Designing an antibody Fv against an Mrr-like N-terminal domain

A largely helical surface crowded with glutamates and lysines poses an awkward chemical problem. Opposite charges lie close together, and a binder must compensate for the water it strips from each one it covers. The target here offers such a surface: the restriction system protein Mrr-like N-terminal domain-containing protein from candidate division MSBL1.

Target sequence: MHVASPNEYKEFRNTIKEVLSSAEEPMTWTEIKKKAKLKQKVPNNVWVRKMEKDIGLVRERSPKGTIWRLE

Starting Fv: VH: EVQLVESGGGLVQPGGSLRLSCAASGFTIRSSFLHWVRQAPGKGLEWIGEIFAKSGVTNVHEKFKDRFTISVDKAKNSAYLQMNSLRAEDTAVYYCTRRRRRGRRRRQAAVWGQGTLVTVSS VL: DIQLTQSPSSLSASVGDRVTITCRASESVLKYSVNYLQWYQQKPGKAPKLLIYAASKLQSGVPSRFSGSGSGTDFTLTISSLQPEDFATYYCQQKGEEYTFGQGTKLEIK

In silico complex, binder last:
């Protein structure tokens, strides 16, 4: 079982922060993954909850699915 | 009207300490990244660091980590820059700024304060 | 830490001139198909004002005579026809884990 290191979370968090802060519109996970060329198929829920605290990540329902934005 | 106002600058001797304040009005800092940037007289801009107000998580440039600390007081809607072991080269105008960000309904523009002058001299 | 070097350090120009200012990064600022580079204008005694973000996107309220171009390590700010209010100092900024500014380019009236 692979256990993600603190550095892996930090790199992922910084990626999400950078992508969302430069985006013109809120983004779905699929859009984020494609833009940042992330290998994960599904977002890590532990990291998502931590990012809500650390960088103000918000996930909301929308007509195009769950969108991600910064507070 | 959205504003950031820096205060606390002044004359201080080398080796001294000073705490700068950045008071926000027209928005709550809770969901904001706030940055400190300085500019020595006649010189260019220098980034010091940032803080996410909600969590208090900071990112301070390696050059300043051992002497400068960034903090927030959400109740006072303010951010702070604590500067210790001041040197002559720390003489500068110090700005706080909120980066452009996406709000719930619309984008929010970057905001800069007017700056506060710190002079480090004997 | 990414260093940004601007050219020229200063220049003189007349109202109506086309001006280009360059910014070179010591390593690429292109991440996730976005160039993490901004341009600021600063007038004496005033705080900086954001002009361009993501290398080429014009900030709301900034006149269209300003434009940015480039990718990776080499970037250009262009003012297509100088106006009297454009005489200022211009800075590029990169937005890595630690942010850095270029040393600035002072644009003076000829």
């Amino acid at each position: 079982m692979h256990v993600a290191s603190p550095n892996e979370y930090k790199e992922f968090r910084n990626t999400i922060k950078e992508v969302l802060s430069s985006a013109e519109e809120p983004m779905t996970w699929t859009e984020i993954k494609k833009k940042a060329k992330l290998k994960q198929k599904v977002p890590n829920n532990v990291w998502v909850r931590k990012m809500e605290k650390d960088i103000g990540l918000v996930r909301e329902r929308s007509p195009k699915g769950t969108i991600w934005r910064l507070e | 009207e959205v504003q950031l106002v820096e205060s606390g600058g002044g004359l201080v001797q080398p080796g001294g300490s000073l705490r700068l304040s950045c008071a926000a009005s027209g928005f709550t800092i809770r969901s904001s990244f706030l940055h400190w940037v300085r500019q020595a007289p006649g010189k260019g801009l220098e980034w010091i660091g940032e803080i996410f107000a909600k969590s208090g998580v900071t990112n301070v440039h390696e050059k300043f980590k051992d002497r400068f600390t960034i903090s927030v007081d959400k109740a006072k809607n303010s951010a702070y820059l604590q500067m210790n072991s001041l040197r002559a080269e720390d003489t500068a105008v110090y700005y706080c700024t909120r980066r452009r960000r996406r709000g719930r309904r619309r984008r929010q523009a970057a905001v800069w304060g007017q700056g506060t002058l710190v002079t480090v001299s004997s | 830490d990414i260093q940004l070097t601007q050219s020229p350090s200063s220049l003189s120009a007349s109202v109506g001139d086309r001006v280009t200012i360059t910014c070179r990064a010591s390593e690429s600022v292109l991440k996730y198909s976005v160039n993490y580079l901004q341009w600021y204008q600063q007038k004496p005694g005033k705080a900086p004002k954001l002009l361009i973000y993501a290398a080429s996107k014009l900030q709301s309220g900034v006149p269209s005579r300003f434009s940015g171009s480039g990718s990776g390590t080499d970037f250009t700010l262009t003012i297509s026809s100088l106006q009297p209010e454009d005489f200022a100092t211009y800075y590029c900024q990169q937005k890595g884990e630690e942010y850095t500014f270029g040393q600035g380019t002072k644009l003076e009236i000829k």

Nothing here is measured; structures and outcomes alike are computed predictions. Residues are numbered sequentially along each chain, without an antibody numbering scheme. Heavy-chain and light-chain residues belong to the binder, and each round edits the current lead, the best design so far.

Problem, round 1. How would heavy-chain E50S/S55V/R104I change the binder's engagement with the target?

Solution. It weakens predicted engagement, so the starting design remains the current lead. There, heavy-chain E50 forms a salt bridge with target K17, S55 rests against target K53, and R104 sits near the like-charged target R69. The edits remove both an attraction and a possible repulsion, but the variant has no reliable pose, and no single edit can be blamed.

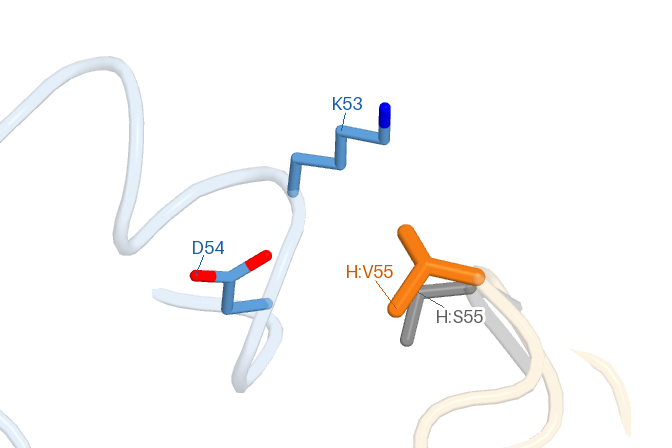
Heavy-chain S55V laid onto the earlier pose near target K53 and D54, with the old side chain gray, the new one orange and target residues blue. These views use one predicted model apiece and draw its polar contacts as dashes; the description keeps to bonds found in a majority of the models.

Problem, round 2. Can you tell whether heavy-chain S55Y damages the interface?

Solution. Yes, predicted binding suffers, and the edit is dropped. The small CDR-H2 serine fits against target K53, whereas the tyrosine variant cannot be placed with confidence. Since valine also appears in a losing variant, room here may be limited.

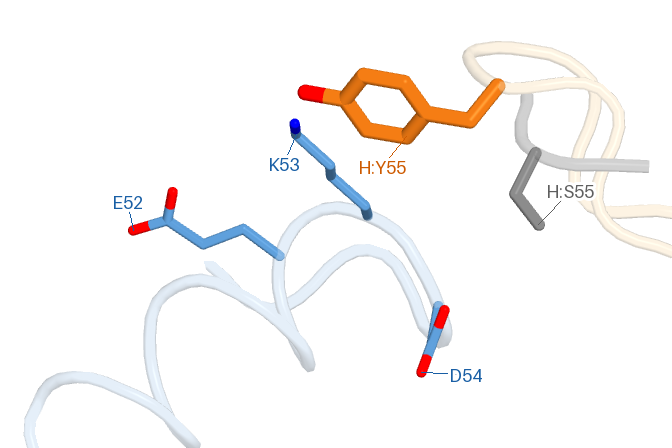
Heavy-chain S55Y beside target E52, K53 and D54.

Problem, round 3. Which direction does affinity move with heavy-chain F52L?

Solution. Nowhere much; predicted affinity stays put, and F52 is retained. This CDR-H2 ring covers target D54, I55 and G56, and leucine keeps I55 and G56. Elsewhere, heavy-chain R100 gains a salt bridge with target E24 while heavy-chain S31 loses target E71, among other exchanges that may balance out.

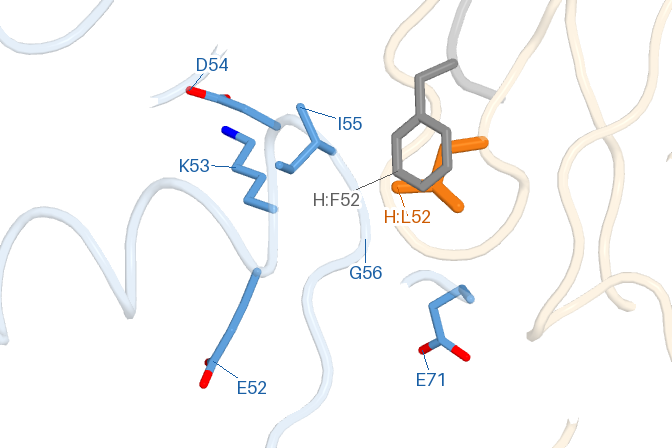
Heavy-chain F52L against target D54, I55 and G56.

Problem, round 4. With heavy-chain F52M/R101E and light-chain Y32I, is binding tightened or loosened?

Solution. Loosened, by the look of the prediction, so none is kept. In the current lead, heavy-chain R101 hydrogen-bonds to the backbone of target E71, and light-chain Y32 lies across target T15, E18, V19 and A36. No dependable pose emerges for the variant. Losing the rings at 52 and 32 could hurt, as could putting an acid near target E71.

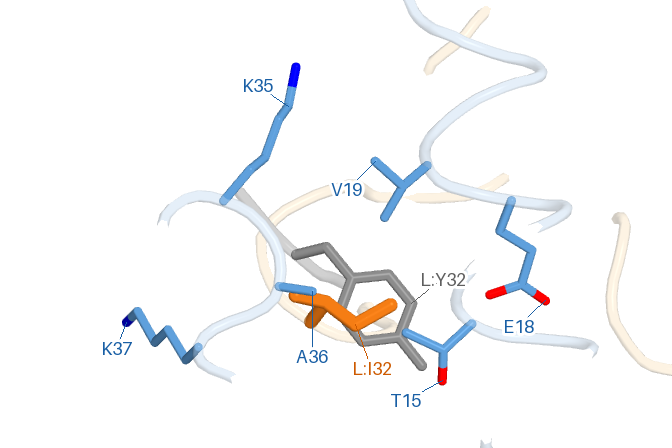
Light-chain Y32I among target T15, E18, V19 and A36.

Problem, round 5. Does the light-chain Y53K variant bind less well than the current lead?

Solution. No, it is predicted to bind about as well, and the current lead stands. The framework tyrosine hydrogen-bonds to target E24, while lysine only grazes target S21. Heavy-chain R101 also loses its bond to target E71, so neither bond seems essential.

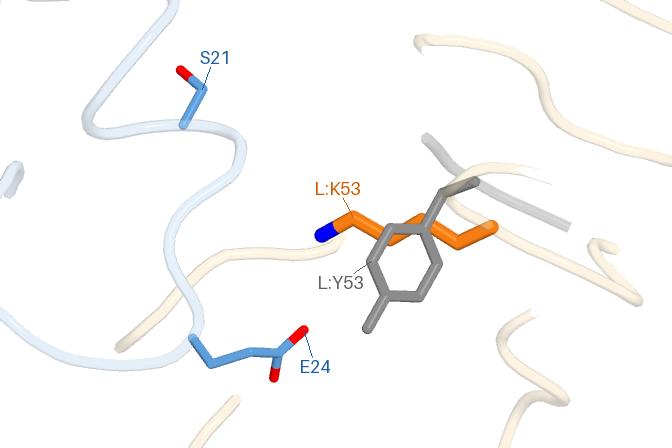
Light-chain Y53K near target S21 and E24.

Problem, round 6. How would heavy-chain F33Y with light-chain K57R/G96L change engagement?

Solution. It weakens modelled engagement, and the set is discarded. Beforehand, heavy-chain F33 presses against target K17 and I55, light-chain K57 pairs with target E24, and light-chain G96 skims target E18. Every edit adds bulk, so crowding is plausible, but there is no trustworthy pose to confirm it.

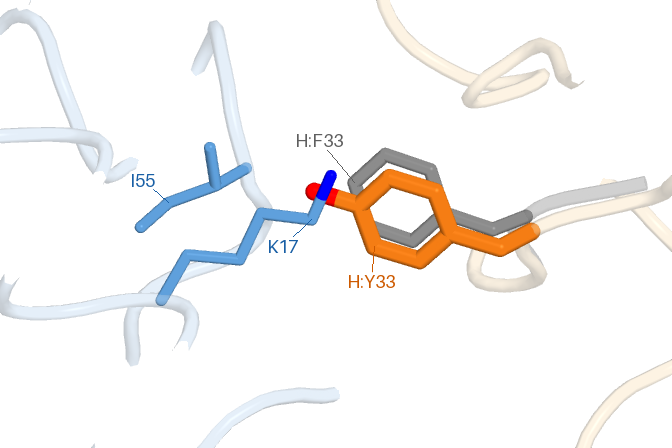
Heavy-chain F33Y beside target K17 and I55.

Problem, round 7. Can you tell whether heavy-chain R102L/R104K/R107K damages the interface?

Solution. Yes, binding is expected to suffer, so these CDR-H3 arginines stay. R102 forms a salt bridge with target E25 and a hydrogen bond to the backbone of target E24, whose side chain pairs with heavy-chain R107. Leucine gives up the charge, while the lysines keep theirs but offer fewer hydrogen-bond donors. The variant's placement is too uncertain to show which matters.

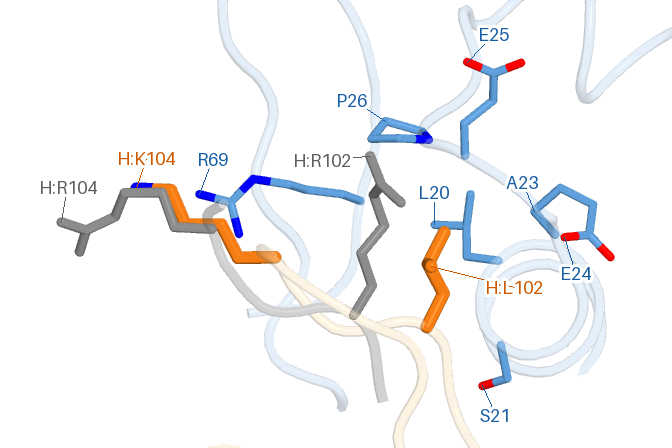
Heavy-chain R102L and R104K near target E24, E25 and R69.

Problem, round 8. Which direction does affinity move with heavy-chain R102W?

Solution. Downward, in the prediction, and R102 stays. Tryptophan cannot reproduce the salt bridge with target E25, and the variant finds no convincing pose. A broad, rigid ring seems a poor substitute for a flexible, charged side chain here.

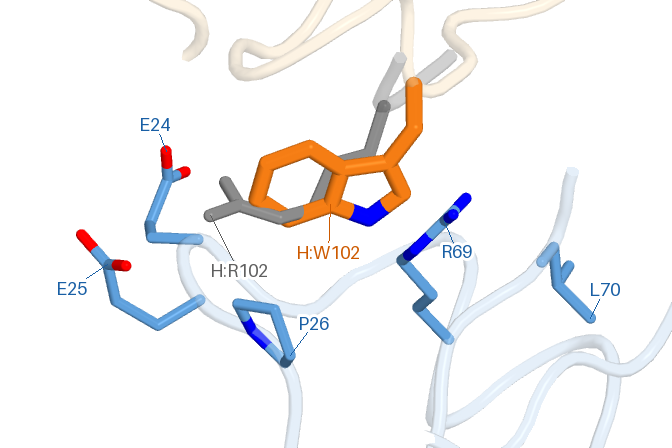
Heavy-chain R102W near target E24, E25 and P26.

Problem, round 9. With heavy-chain F52K/R102P and light-chain Y53M, is binding tightened or loosened?

Solution. Loosened, as computed, leaving the current lead unchanged. Lysine brings charge where a ring covered target I55, proline removes the partner of target E25, and methionine lacks the hydroxyl for bonding to target E24. Any of these could contribute, and the new contacts are unresolved.

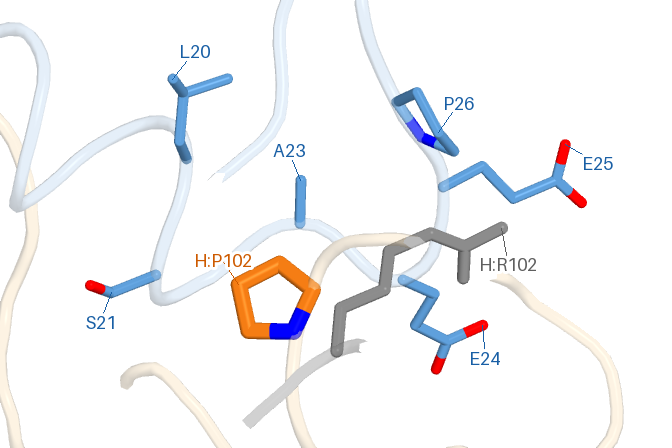
Heavy-chain R102P near target S21, E24 and E25.

Problem, round 10. Does the variant with heavy-chain R102Q and light-chain Y32R/K57Y bind less well than the current lead?

Solution. Yes, it is predicted to bind less well and is set aside. It removes the positive partners of target E25 and E24, along with the CDR-L1 tyrosine that hydrogen-bonds to target T15. Poorer charge pairing is a reasonable guess, though the variant has no settled pose.

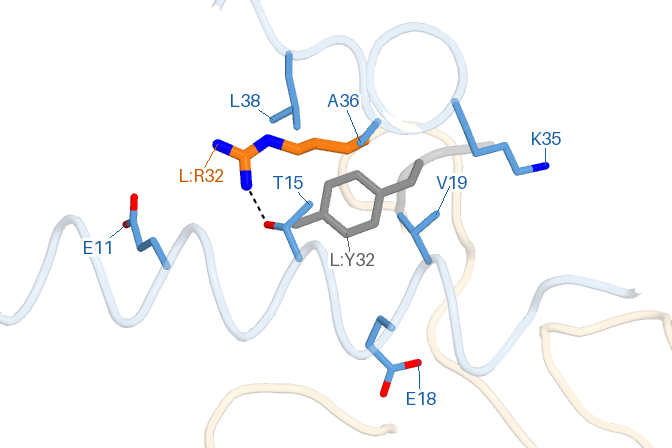
Light-chain Y32R among target E11, T15, E18 and A36.

Problem, round 11. How would heavy-chain R99H/Q108R with light-chain Y36F change engagement?

Solution. It strengthens predicted engagement, and this variant becomes the current lead. Light-chain Y36, in CDR-L1, touches target E18 and hydrogen-bonds to its backbone. F36 lacks the hydroxyl and, in a shifted pose, lies across target N14, T15 and E18. Heavy-chain R99 only brushes target S21, and H99, Q108 and R108 make no steady contact.

Elsewhere, heavy-chain F52 and R102 gain target K53 and S21 respectively, and light-chain Y32 gains target E11. Shedding the hydroxyl may let the ring settle along the helix, but the edits come together and their effects cannot be separated.

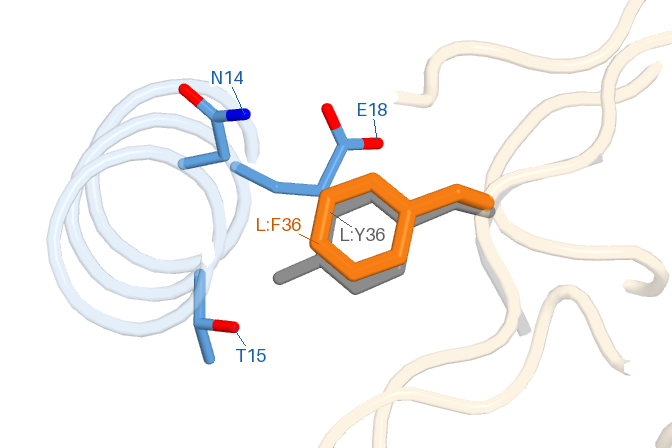
Light-chain Y36F against target N14, T15 and E18, with the old binder laid onto the new pose.

Problem, round 12. Can you tell whether heavy-chain A53P damages the interface?

Solution. No, predicted binding roughly holds, though the edit is not carried forward. Neither residue at this CDR-H2 position steadily touches the target. CDR-H3 gains contacts, including a backbone hydrogen bond between heavy-chain G103 and target A23, without evident benefit.

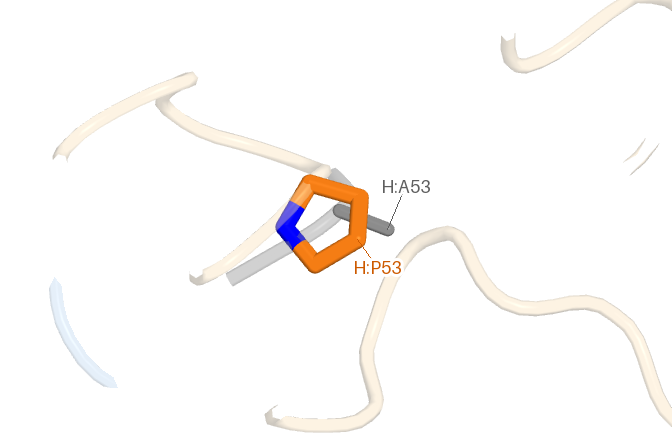
Heavy-chain A53P, with no target residue close enough to draw.

Problem, round 13. Which direction does affinity move with heavy-chain R102P alone?

Solution. Downward, as modelled, so arginine is kept. In the current lead it lies along target S21, A23 and E24 and hydrogen-bonds to the E24 backbone. Proline reaches only target L20 and S21. Arginine's reach and hydrogen bonding may be what count, consistent with the earlier replacements here.

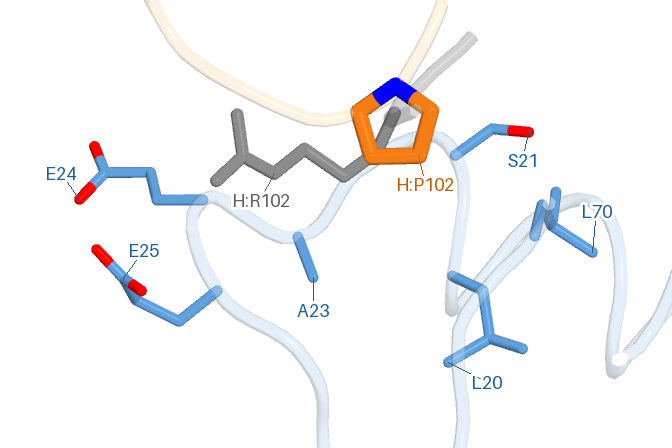
Heavy-chain R102P beside target L20, S21, A23 and E24.

Problem, round 14. With light-chain G96R, is binding tightened or loosened?

Solution. Greatly loosened, according to the prediction, and G96 stays. This CDR-L3 glycine scarcely meets target N14, while the arginine variant adds a salt bridge with target E11 and a backbone hydrogen bond to N14. These contacts do not explain the loss. The loop may need glycine's small size or backbone freedom.

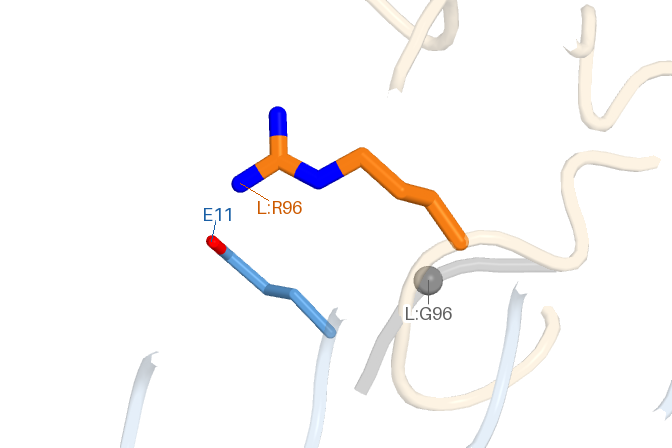
Light-chain G96R near target E11.

Problem, round 15. Does the light-chain F36W variant bind less well than the current lead?

Solution. Yes, far less well in the prediction, so F36 remains. Phenylalanine fits against target N14, T15 and E18, whereas tryptophan yields no credible pose. Its larger ring system may not fit there.

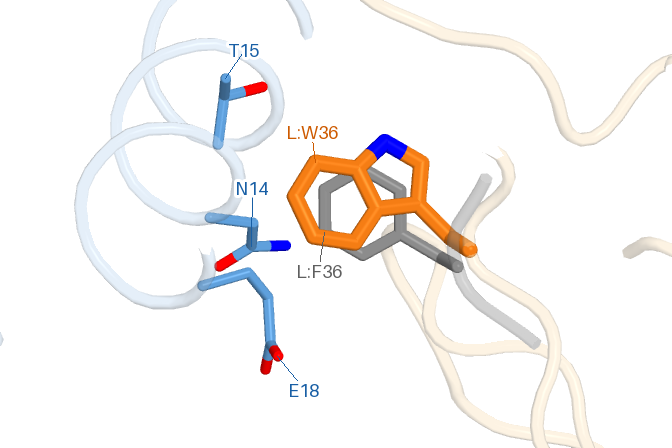
Light-chain F36W beside target N14, T15 and E18.

Problem, round 16. How would heavy-chain S31N/F52Y with light-chain G96K change engagement?

Solution. It sharply weakens computed engagement, and the edits are dropped. In the current lead, heavy-chain S31 touches target E71 and F52 spans target K53 to G56; the variant cannot be reliably positioned. G96K resembles the costly G96R, but the heavy-chain edits may also contribute.

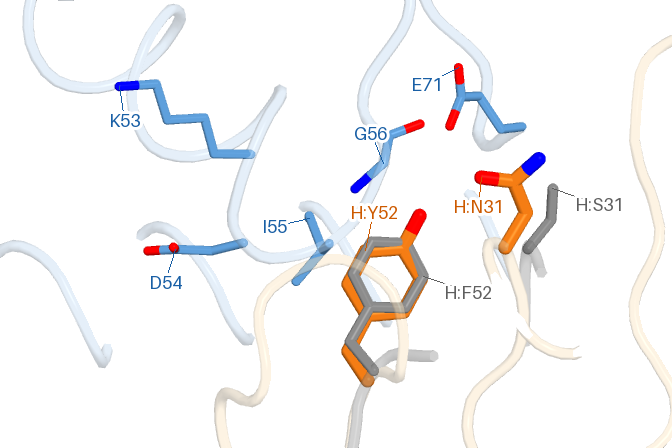
Heavy-chain F52Y and S31N near target K53, D54, I55, G56 and E71.

Problem, round 17. Can you tell whether light-chain E97L damages the interface?

Solution. No, it benefits predicted binding, and the variant becomes the current lead. The CDR-L3 glutamate hardly reaches target N7 and K10, while leucine nestles against both. Lysine has a long hydrocarbon stem, which may suit leucine better than a poorly paired acid. The gain comes although heavy-chain E50 loses its salt bridge with target K17 and light-chain Y32 leaves target A36.

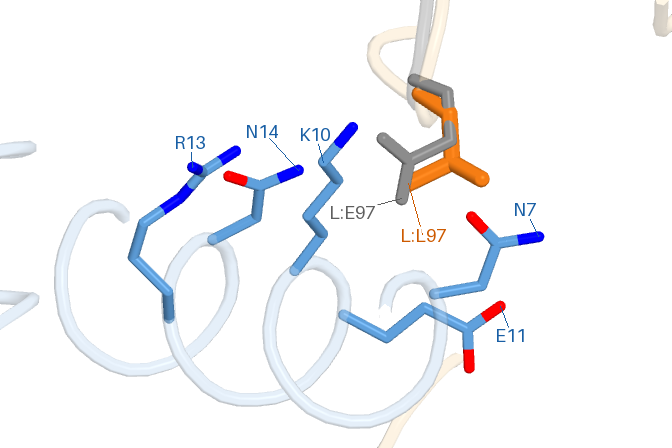
Light-chain E97L beside target N7, K10 and N14.

Problem, round 18. Which direction does affinity move with light-chain F36M?

Solution. Steeply downward, as predicted, and the edit is not kept. The pose shifts, and methionine meets target S22 instead of N14, T15 and E18. Light-chain K31 loses its salt bridge with target E11, and heavy-chain R102 its backbone bond with target S21, although heavy-chain E50 regains target K17. A flat ring of suitable size may hold the binder in register.

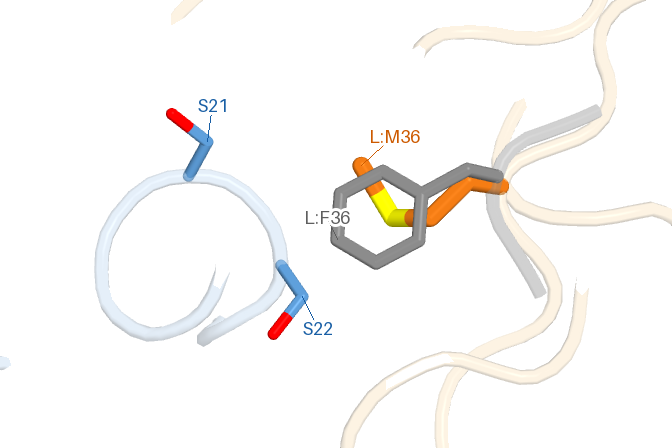
Light-chain F36M near target S21 and S22, with the old binder laid onto the new pose.

The best design overall comes from round 17 and carries heavy-chain R99H/Q108R and light-chain Y36F/E97L. It is predicted to bind far better than the start, with moderate confidence in its interface.

Final Fv: VH: EVQLVESGGGLVQPGGSLRLSCAASGFTIRSSFLHWVRQAPGKGLEWIGEIFAKSGVTNVHEKFKDRFTISVDKAKNSAYLQMNSLRAEDTAVYYCTRHRRRGRRRRRAAVWGQGTLVTVSS VL: DIQLTQSPSSLSASVGDRVTITCRASESVLKYSVNFLQWYQQKPGKAPKLLIYAASKLQSGVPSRFSGSGSGTDFTLTISSLQPEDFATYYCQQKGLEYTFGQGTKLEIK

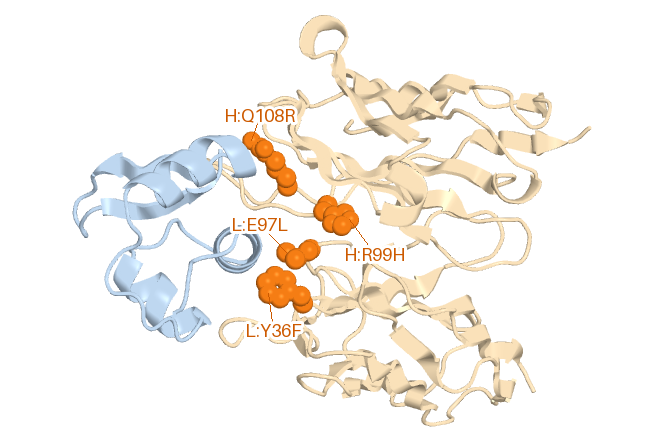
The final complex, with the target pale blue, the binder pale orange and side chains that differ from the start as orange spheres.

The predictions favor well-fitted nonpolar side chains on this charged target: light-chain F36 against target N14, T15 and E18, and light-chain L97 against target N7 and K10. Heavy-chain F33 and F52 cover the patch around target I55, with leucine tolerated at 52 in the starting design.

Around these, the predictions favor keeping heavy-chain R102 to bond with the target backbone at S21 and E24. Heavy-chain K54 and R107 pair with target E71 and E24, and light-chain K31 and K95 with target E11 and E18, though none of these is tested alone. The predictions argue against bulk at heavy-chain 55, long side chains in place of light-chain G96, and tryptophan or methionine at light-chain 36. On this surface, an added salt bridge appears to be no substitute for fit.